Mutations in a minibinder against an ArsR family transcriptional regulator

A phenylalanine, set among leucines and a valine on neighbouring helices, marks the site considered here on an ArsR family transcriptional regulator from an Actinomycetes bacterium. Arginines and aspartates border this nonpolar surface. All structures and changes in binding described here are computational predictions, not experimental observations.

The target sequence is: MIAEQTHRIFWALGDETRQALLDWLVAEGKGTATELSGRLPISRQAVSRHLAEMEAAGLLSSEHVGRETIFRPSPDAFEVALTWLSRRARMWDSTLQRLKAHAEDRAQS

The starting binder, with 64 residues in three helices, is: SESEEFEKLFYDLVSFLAKNSKKNPEYKKIAKTALKILAKLIKENGAYSKIFKKFYKILKKALS

Predicted complex (target, then binder):
């Protein structure tokens, strides 16, 4: 089960700052912590921490070029998350139908 | 609640894809895949069909 990676993907997407970093990287195609800290109202250290977390989640890949680490968005992570959500929806639907029928029996008034 | 958490997770993904589908063709492709998945879930007429219709409209608008 890939629940741990999927959890990290959603954790990354659930933060306004991380979303802003991802939006910029998707628009530009790539970026460094220095470039992102110059364009966003957050410190270089905070940017580096967010980028590392998003890379660990699989949302970014990175490459060392000279002294810089270049980050790129990795679209495969979003297909992983989407697939997981669709399976969860079917499992939730089955479970919720059973719970809903039970709750409706008790709450019928 | 569990349903609110699930809805939030799905919304976060849908919102990101809607924003980025115009910026990058790989994300546009994933957004189109998301539409196909949502259409399937809506057709199954489950407990969350109203939420899936909402997300479908968001992505459809972003891709139009």
């Amino acid at each position: 089960m890939i629940a741990e990676q999927t959890h990290r993907i959603f954790w990354a997407l659930g933060d306004e700052t991380r979303q802003a970093l991802l939006d910029w990287l998707v628009a530009e195609g790539k970026g460094t912590a220095t470039e992102l800290s110059g364009r966003l109202p957050i410190s270089r250290q905070a940017v580096s921490r967010h980028l590392a977390e998003m890379e660990a989640a699989g949302l970014l890949s990175s490459e060392h070029v000279g002294r810089e680490t270049i980050f790129r968005p990795s679209p495969d992570a979003f297909e992983v998350a989407l697939t997981w959500l669709s399976r969860r929806a079917r499992m939730w639907d089955s479970t919720l139908q059973r719970l809903k029928a039970h709750a409706e029996d008790r709450a019928q008034s | 609640s569990e349903s609110e958490e699930f809805e939030k997770l799905f919304y976060d993904l849908v919102s990101f894809l809607a924003k980025n589908s115009k910026k990058n063709p790989e994300y546009k492709k994933i957004a189109k895949t998301a539409l196909k998945i949502l259409a399937k879930l809506i057709k199954e007429n489950g407990a969350y069909s109203k939420i899936f219709k909402k997300f479908y409209k968001i992505l459809k608008k972003a891709l139009s």

Binder helices 1 and 2 cover that phenylalanine, Phe78, and the target's nearby Leu82 and Leu85. The loop before helix 3 reaches target Trp92 and Asp93. Each round mutates the best design so far and is judged against it.

Round 1 makes Leu41Ile in binder helix 2, where the leucine rests against target Arg90. The mutant probably binds more loosely, according to the prediction, and is set aside. The isoleucine touches target Ser86 instead, and the backbone hydrogen bond from binder Ala47 to target Asp93 disappears. Branching close to the backbone may shift the end of this helix and the loop beyond it.

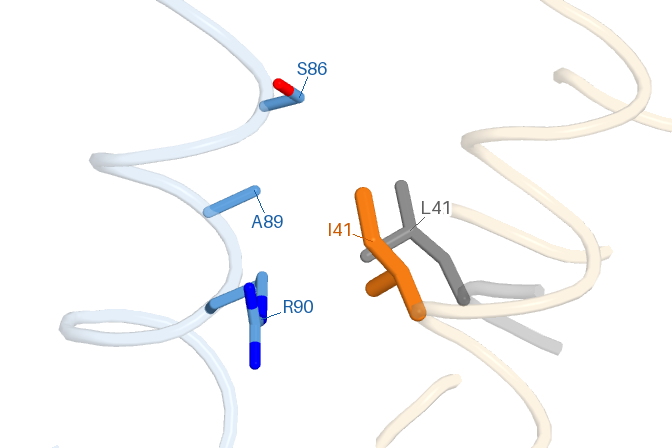
Leu41Ile beside target Ser86, Ala89 and Arg90, with the old side chain gray, the new one orange and target residues blue. Dashes in these pictures mark polar contacts in a single prediction; only those that persist from model to model count as bonds in the text.

Round 2 makes Tyr27Phe in helix 2, where the tyrosine lies against target Val26, Pro73, Pro75 and Phe78. In this binder the mutation is a predicted improvement for binding, and it is kept. The phenylalanine has the same partners, so contacts alone do not explain the gain. Plausibly, such nonpolar surroundings offer a hydroxyl little in return for the water it gives up.

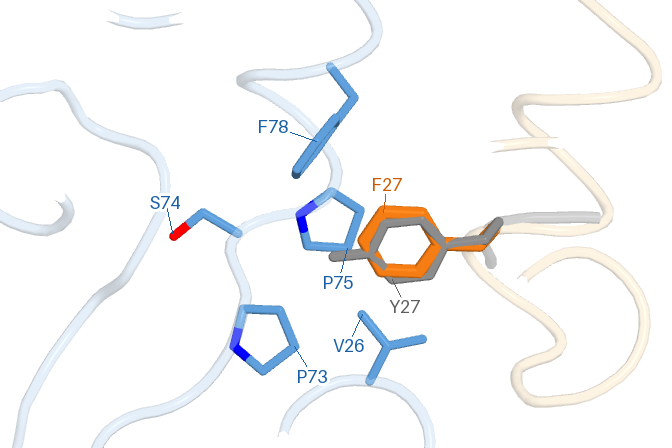
Tyr27Phe among target Val26, Pro73, Pro75 and Phe78.

Round 3 makes Phe10Met in binder helix 1, replacing a ring that touches target Leu85. The computed effect on binding is an improvement, and the mutation is carried forward. Methionine still meets Leu85, while binder Glu5 gains a salt bridge to target Arg88 and binder Leu9 also reaches Leu85. Some other nonpolar contacts are exchanged or lost. A flexible side chain may let the helix settle more comfortably.

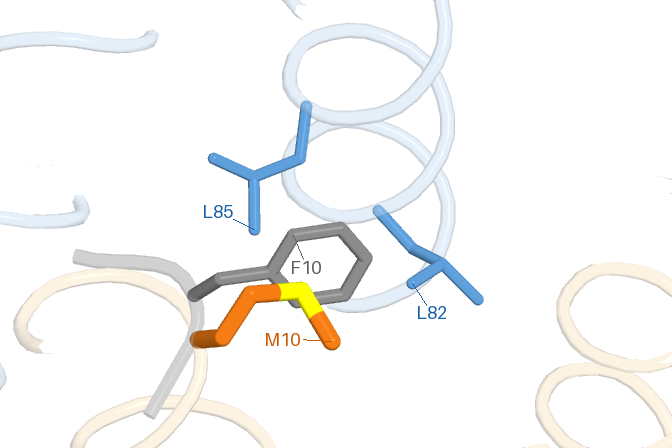
Binder Phe10Met next to target Leu82 and Leu85.

Round 4 pairs Leu13Glu with Phe16His in helix 1. Binder Leu13 contacts target Phe10, Phe78, Ala81 and Leu82, and binder Phe16 contacts target Leu13, Leu22, Val26 and Phe78. The double mutant is predicted to underperform the best design so far by a wide margin and is dropped. It cannot be placed reliably on the target. Burying a charge and a polar ring in this greasy patch is probably costly, though their shares cannot be separated.

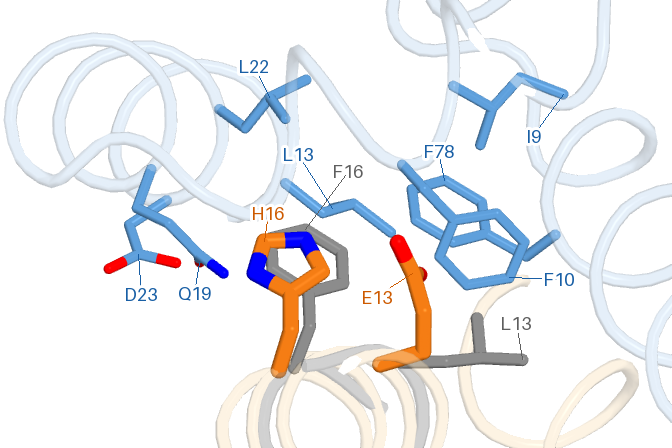
Binder Leu13Glu and Phe16His, overlaid on the earlier design's pose, near target Phe10, Leu13, Leu22 and Phe78.

Round 5 combines Glu5Tyr and Ile37Leu. The glutamate, in helix 1, pairs with target Arg88, and the isoleucine, in helix 2, only grazes target Leu82. Modelled binding is probably indistinguishable from that of the best design so far, and neither mutation is kept. The tyrosine leans on Arg88, and the leucine reaches target Leu82 and Ser86. Added packing may offset the lost salt bridge.

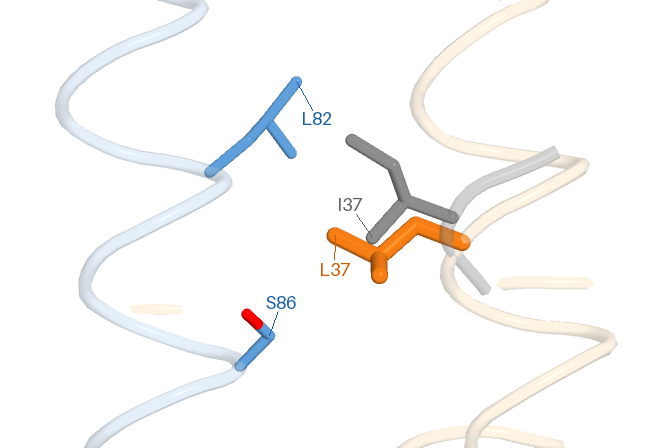
Ile37Leu beside target Leu82 and Ser86.

Round 6 makes Glu2Gln at the start of helix 1, where the glutamate forms a salt bridge with target Arg88 and lies against target Trp92. The mutation is a predicted setback for binding and is discarded. Glutamine hardly reaches either residue. Since the two side chains are similar in size, the negative charge is the likely source of the difference.

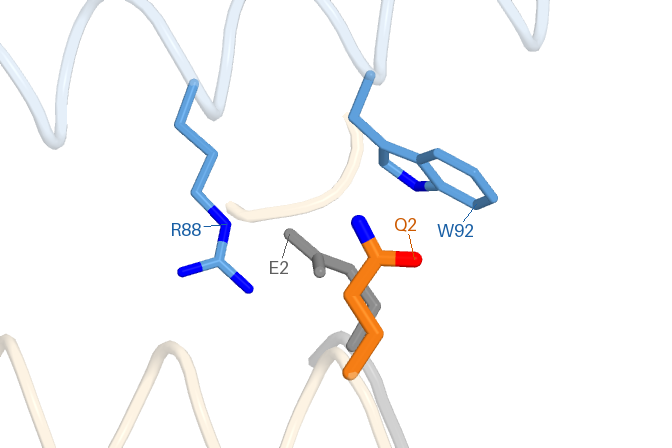
Glu2Gln near target Arg88 and Trp92.

Round 7 makes Leu9Val in helix 1, where the leucine nestles against target Phe10, Trp84 and Leu85. The expected effect on binding is a large reduction, so leucine stays. Valine keeps Phe10 and Leu85 but loses Trp84, and the salt bridge between binder Glu5 and target Arg88 breaks. Valine seems too short for the space and is also less at home in a helix.

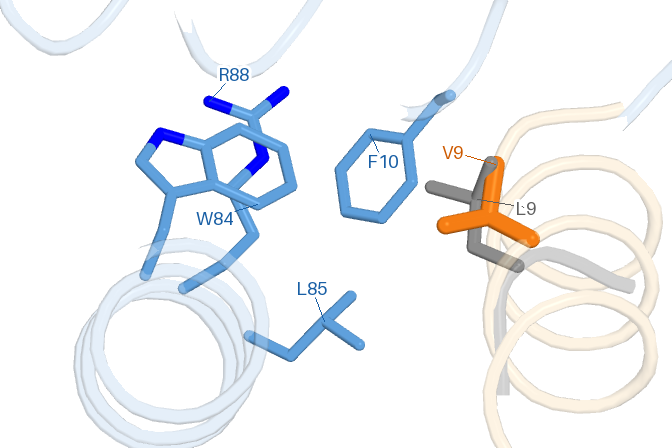
Leu9Val among target Phe10, Trp84, Leu85 and Arg88.

Round 8 makes Tyr48Trp in the loop before helix 3, where the tyrosine touches target Ala89 and Trp92. This binder falls short of the best design so far in predicted binding and is not retained. The tryptophan contacts Trp92 but not Ala89, suggesting that the larger ring cannot sit as close to the target helix.

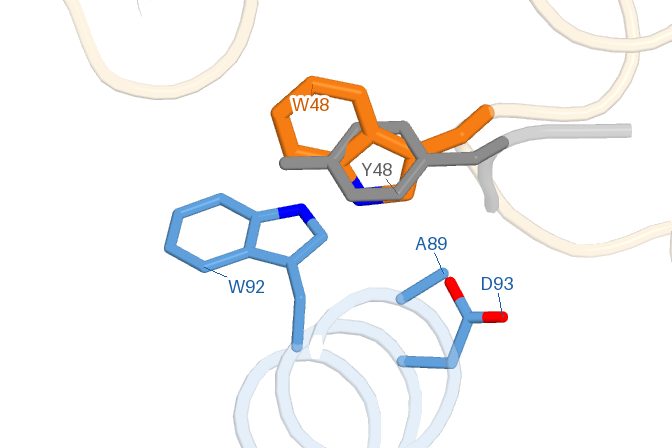
Tyr48Trp beside target Ala89, Trp92 and Asp93.

Round 9 makes Ala47Pro in the same loop, where the alanine's backbone forms a hydrogen bond with target Asp93. The prediction points to much looser binding, and alanine remains. Proline rests against target Asp93 and Leu96, but the hydrogen bond is gone, as is the salt bridge from binder Glu2 to target Arg88. Proline has no amide hydrogen to donate, which probably accounts for part of the loss, and its rigid ring may also reshape the loop.

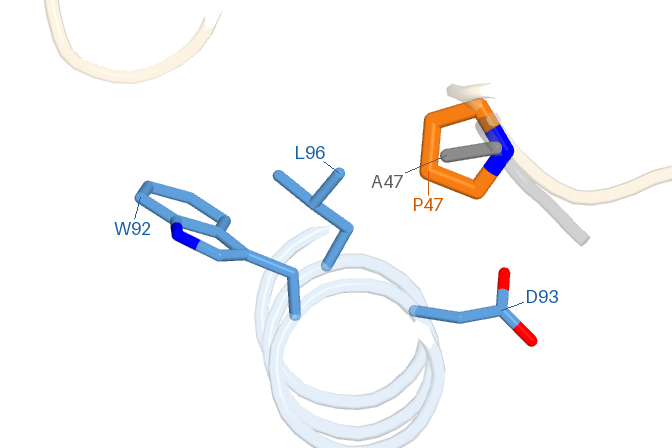
Ala47Pro near target Trp92, Asp93 and Leu96.

Round 10 combines Glu26Gln and Glu44Arg in helix 2. Binder Glu26 touches target Pro75, and binder Glu44 forms a salt bridge with target Arg90. Together the mutations are a setback for computed binding, and both are dropped. The glutamine still meets Pro75, while the arginine pairs with target Asp93 but lies close to Arg90. Repulsion between the arginines is a plausible cause, although neither mutation is tested alone.

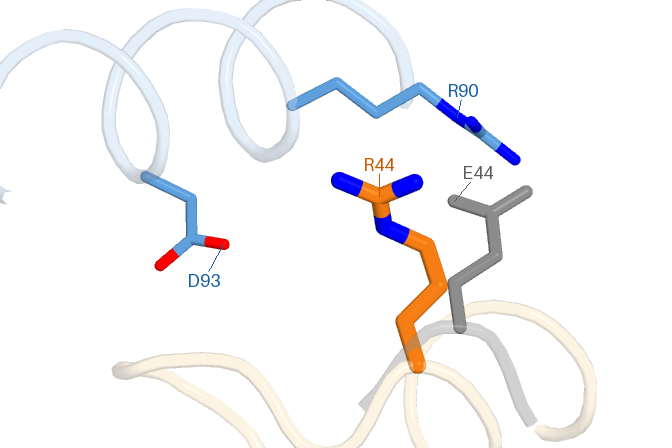
Glu44Arg beside target Arg90 and Asp93.

Round 11 combines Glu5Arg and Leu13Phe. Binder Glu5 pairs with target Arg88, and binder Leu13 sits among target Phe10, Phe78, Ala81 and Leu82. The modelled effect on binding is a large reduction, and the pair is rejected. The new arginine finds no lasting partner, and binder Glu2 also loses its salt bridge to Arg88. The phenylalanine keeps the leucine's contacts and adds target Leu85. Charge repulsion, crowding by the ring, or both may outweigh that addition.

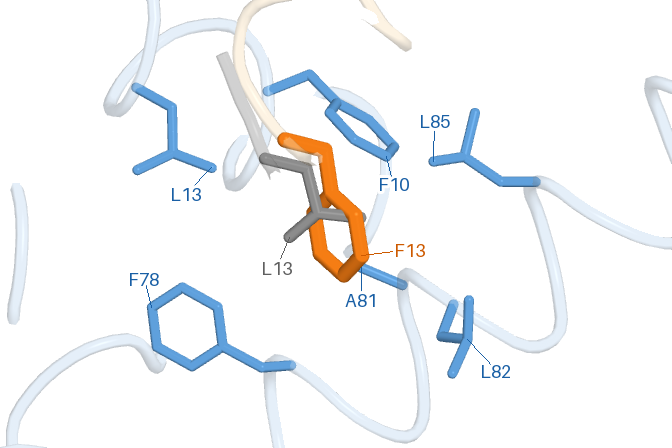
Binder Leu13Phe among target Phe10, Leu13, Phe78, Ala81, Leu82 and Leu85.

Round 12 makes Leu9Gln, replacing the binder leucine that meets target Phe10, Trp84 and Leu85. The mutant is expected to bind less well than the best design so far and is set aside. Glutamine holds Phe10 and Leu85 and forms a hydrogen bond with target Arg88, but like valine it loses Trp84. Its length and the new bond may explain why it costs less than valine does.

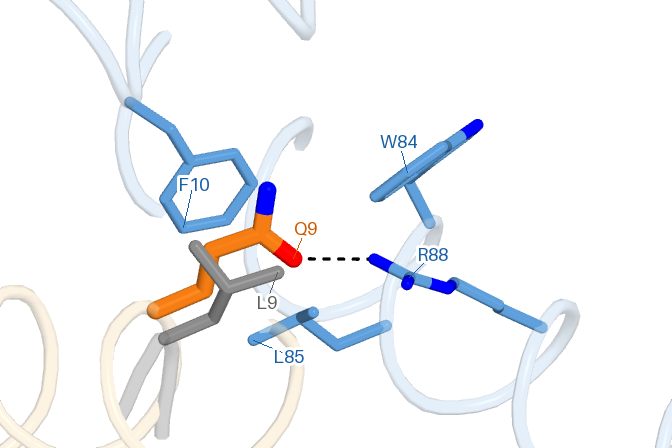
Leu9Gln among target Phe10, Trp84, Leu85 and Arg88.

Round 13 pairs Glu2Tyr with Glu44Asp. These binder glutamates form salt bridges with target Arg88 and Arg90, respectively, and Glu2 also touches target Trp92. Predicted binding is much looser, so both glutamates stay. The tyrosine keeps Trp92 and makes a hydrogen bond to Arg88, while the shorter aspartate scarcely reaches Arg90. Binder Glu5 loses its salt bridge too. The loss of charge pairing at both arginines probably underlies the result.

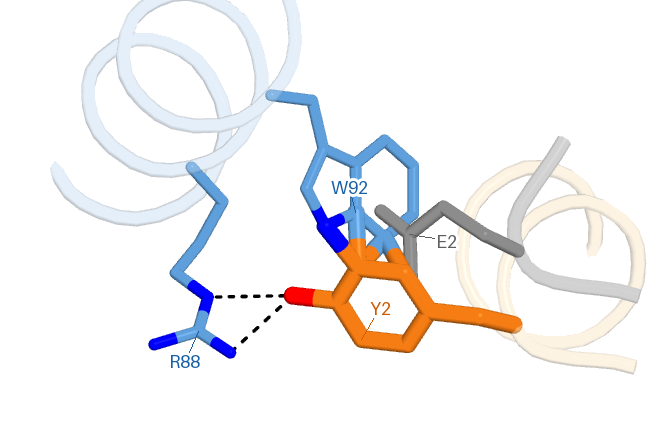
Glu2Tyr beside target Arg88 and Trp92.

Round 14 combines Leu9Phe and Phe16His. Binder Leu9 touches target Phe10, Trp84 and Leu85, and binder Phe16 touches target Leu13, Leu22, Val26 and Phe78. Introduced together, the mutations are a major predicted setback for binding and are discarded. No dependable bound arrangement emerges. Round 4 shares both this result and the histidine, which casts suspicion on a polar ring at position 16 without isolating it.

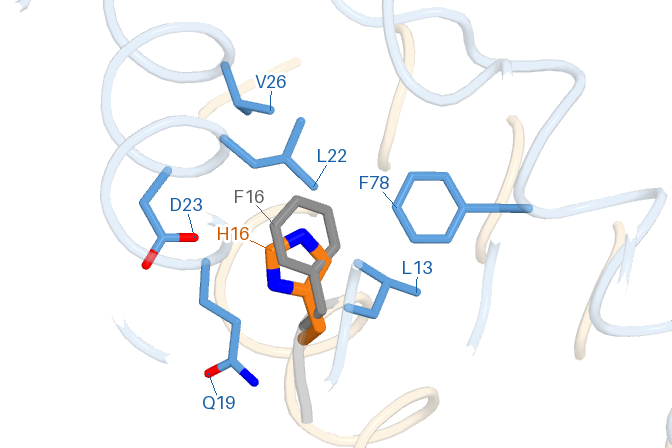
Phe16His near target Leu13, Leu22, Val26 and Phe78.

Round 15 makes Phe27Leu, replacing the binder ring that contacts target Val26, Pro73, Pro75 and Phe78. The computed effect on binding is neutral, and phenylalanine is retained. Leucine keeps all but Pro73, while binder Asn24 lets go of target Val26 and binder Ile30 reaches target Glu79. Taken with round 2, this suggests that nonpolar character matters more here than aromaticity.

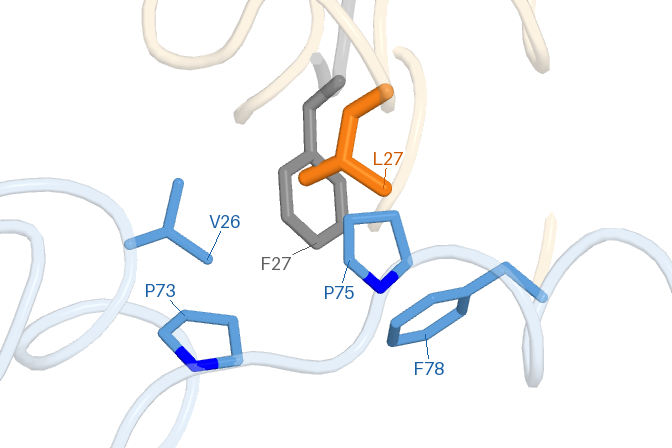
Phe27Leu among target Val26, Pro73, Pro75 and Phe78.

Round 16 combines Lys19Arg and Asn24Ala. The lysine, in helix 1, forms a salt bridge with target Asp23, and the asparagine, in the following loop, touches target Val26 and hydrogen-bonds to its backbone. This binder is predicted to outbind the best design so far, and both mutations are kept. Arginine preserves the salt bridge and adds a hydrogen bond to target Gln19, which also gains a backbone hydrogen bond with binder Asp12. Alanine only brushes Val26, but binder Lys23 now rests there. The richer polar network may explain the gain, though neither mutation can be credited alone.

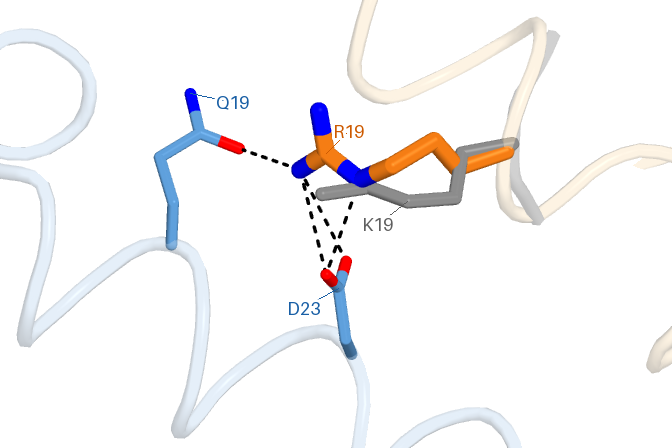
Lys19Arg beside target Gln19 and Asp23.

The best design overall carries Phe10Met, Lys19Arg, Asn24Ala and Tyr27Phe. It is predicted to bind far better than the starting binder, and its interface is modelled with confidence.

Its sequence is: SESEEFEKLMYDLVSFLARNSKKAPEFKKIAKTALKILAKLIKENGAYSKIFKKFYKILKKALS

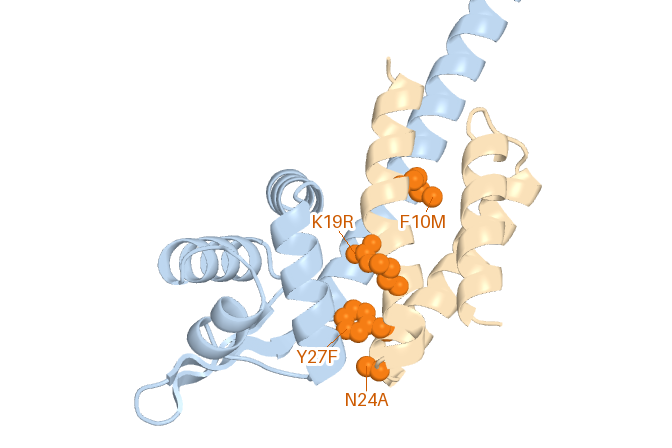
The final complex, with the target pale blue, the binder pale orange and the side chains that differ from the start as orange spheres.

The predictions favor a binder with a closely fitted nonpolar centre: leucine at position 9 to reach target Trp84, and leucine at 13 and phenylalanine at 16 around target Phe78. They prefer methionine to phenylalanine at binder position 10, and phenylalanine or leucine at 27. At the rim they favor glutamates at 2 and 44, facing target Arg88 and Arg90, and arginine at 19, facing target Gln19 and Asp23, together with alanine at 24. Binder Leu41, Tyr48 and a backbone amide at 47 for target Asp93 are worth preserving. The changes they disfavor are valine or glutamine at 9, isoleucine at 41, proline at 47 and tryptophan at 48. On the less direct evidence of paired mutations, they also argue against polar side chains at 13 and 16 and positive charges beside the target's arginines.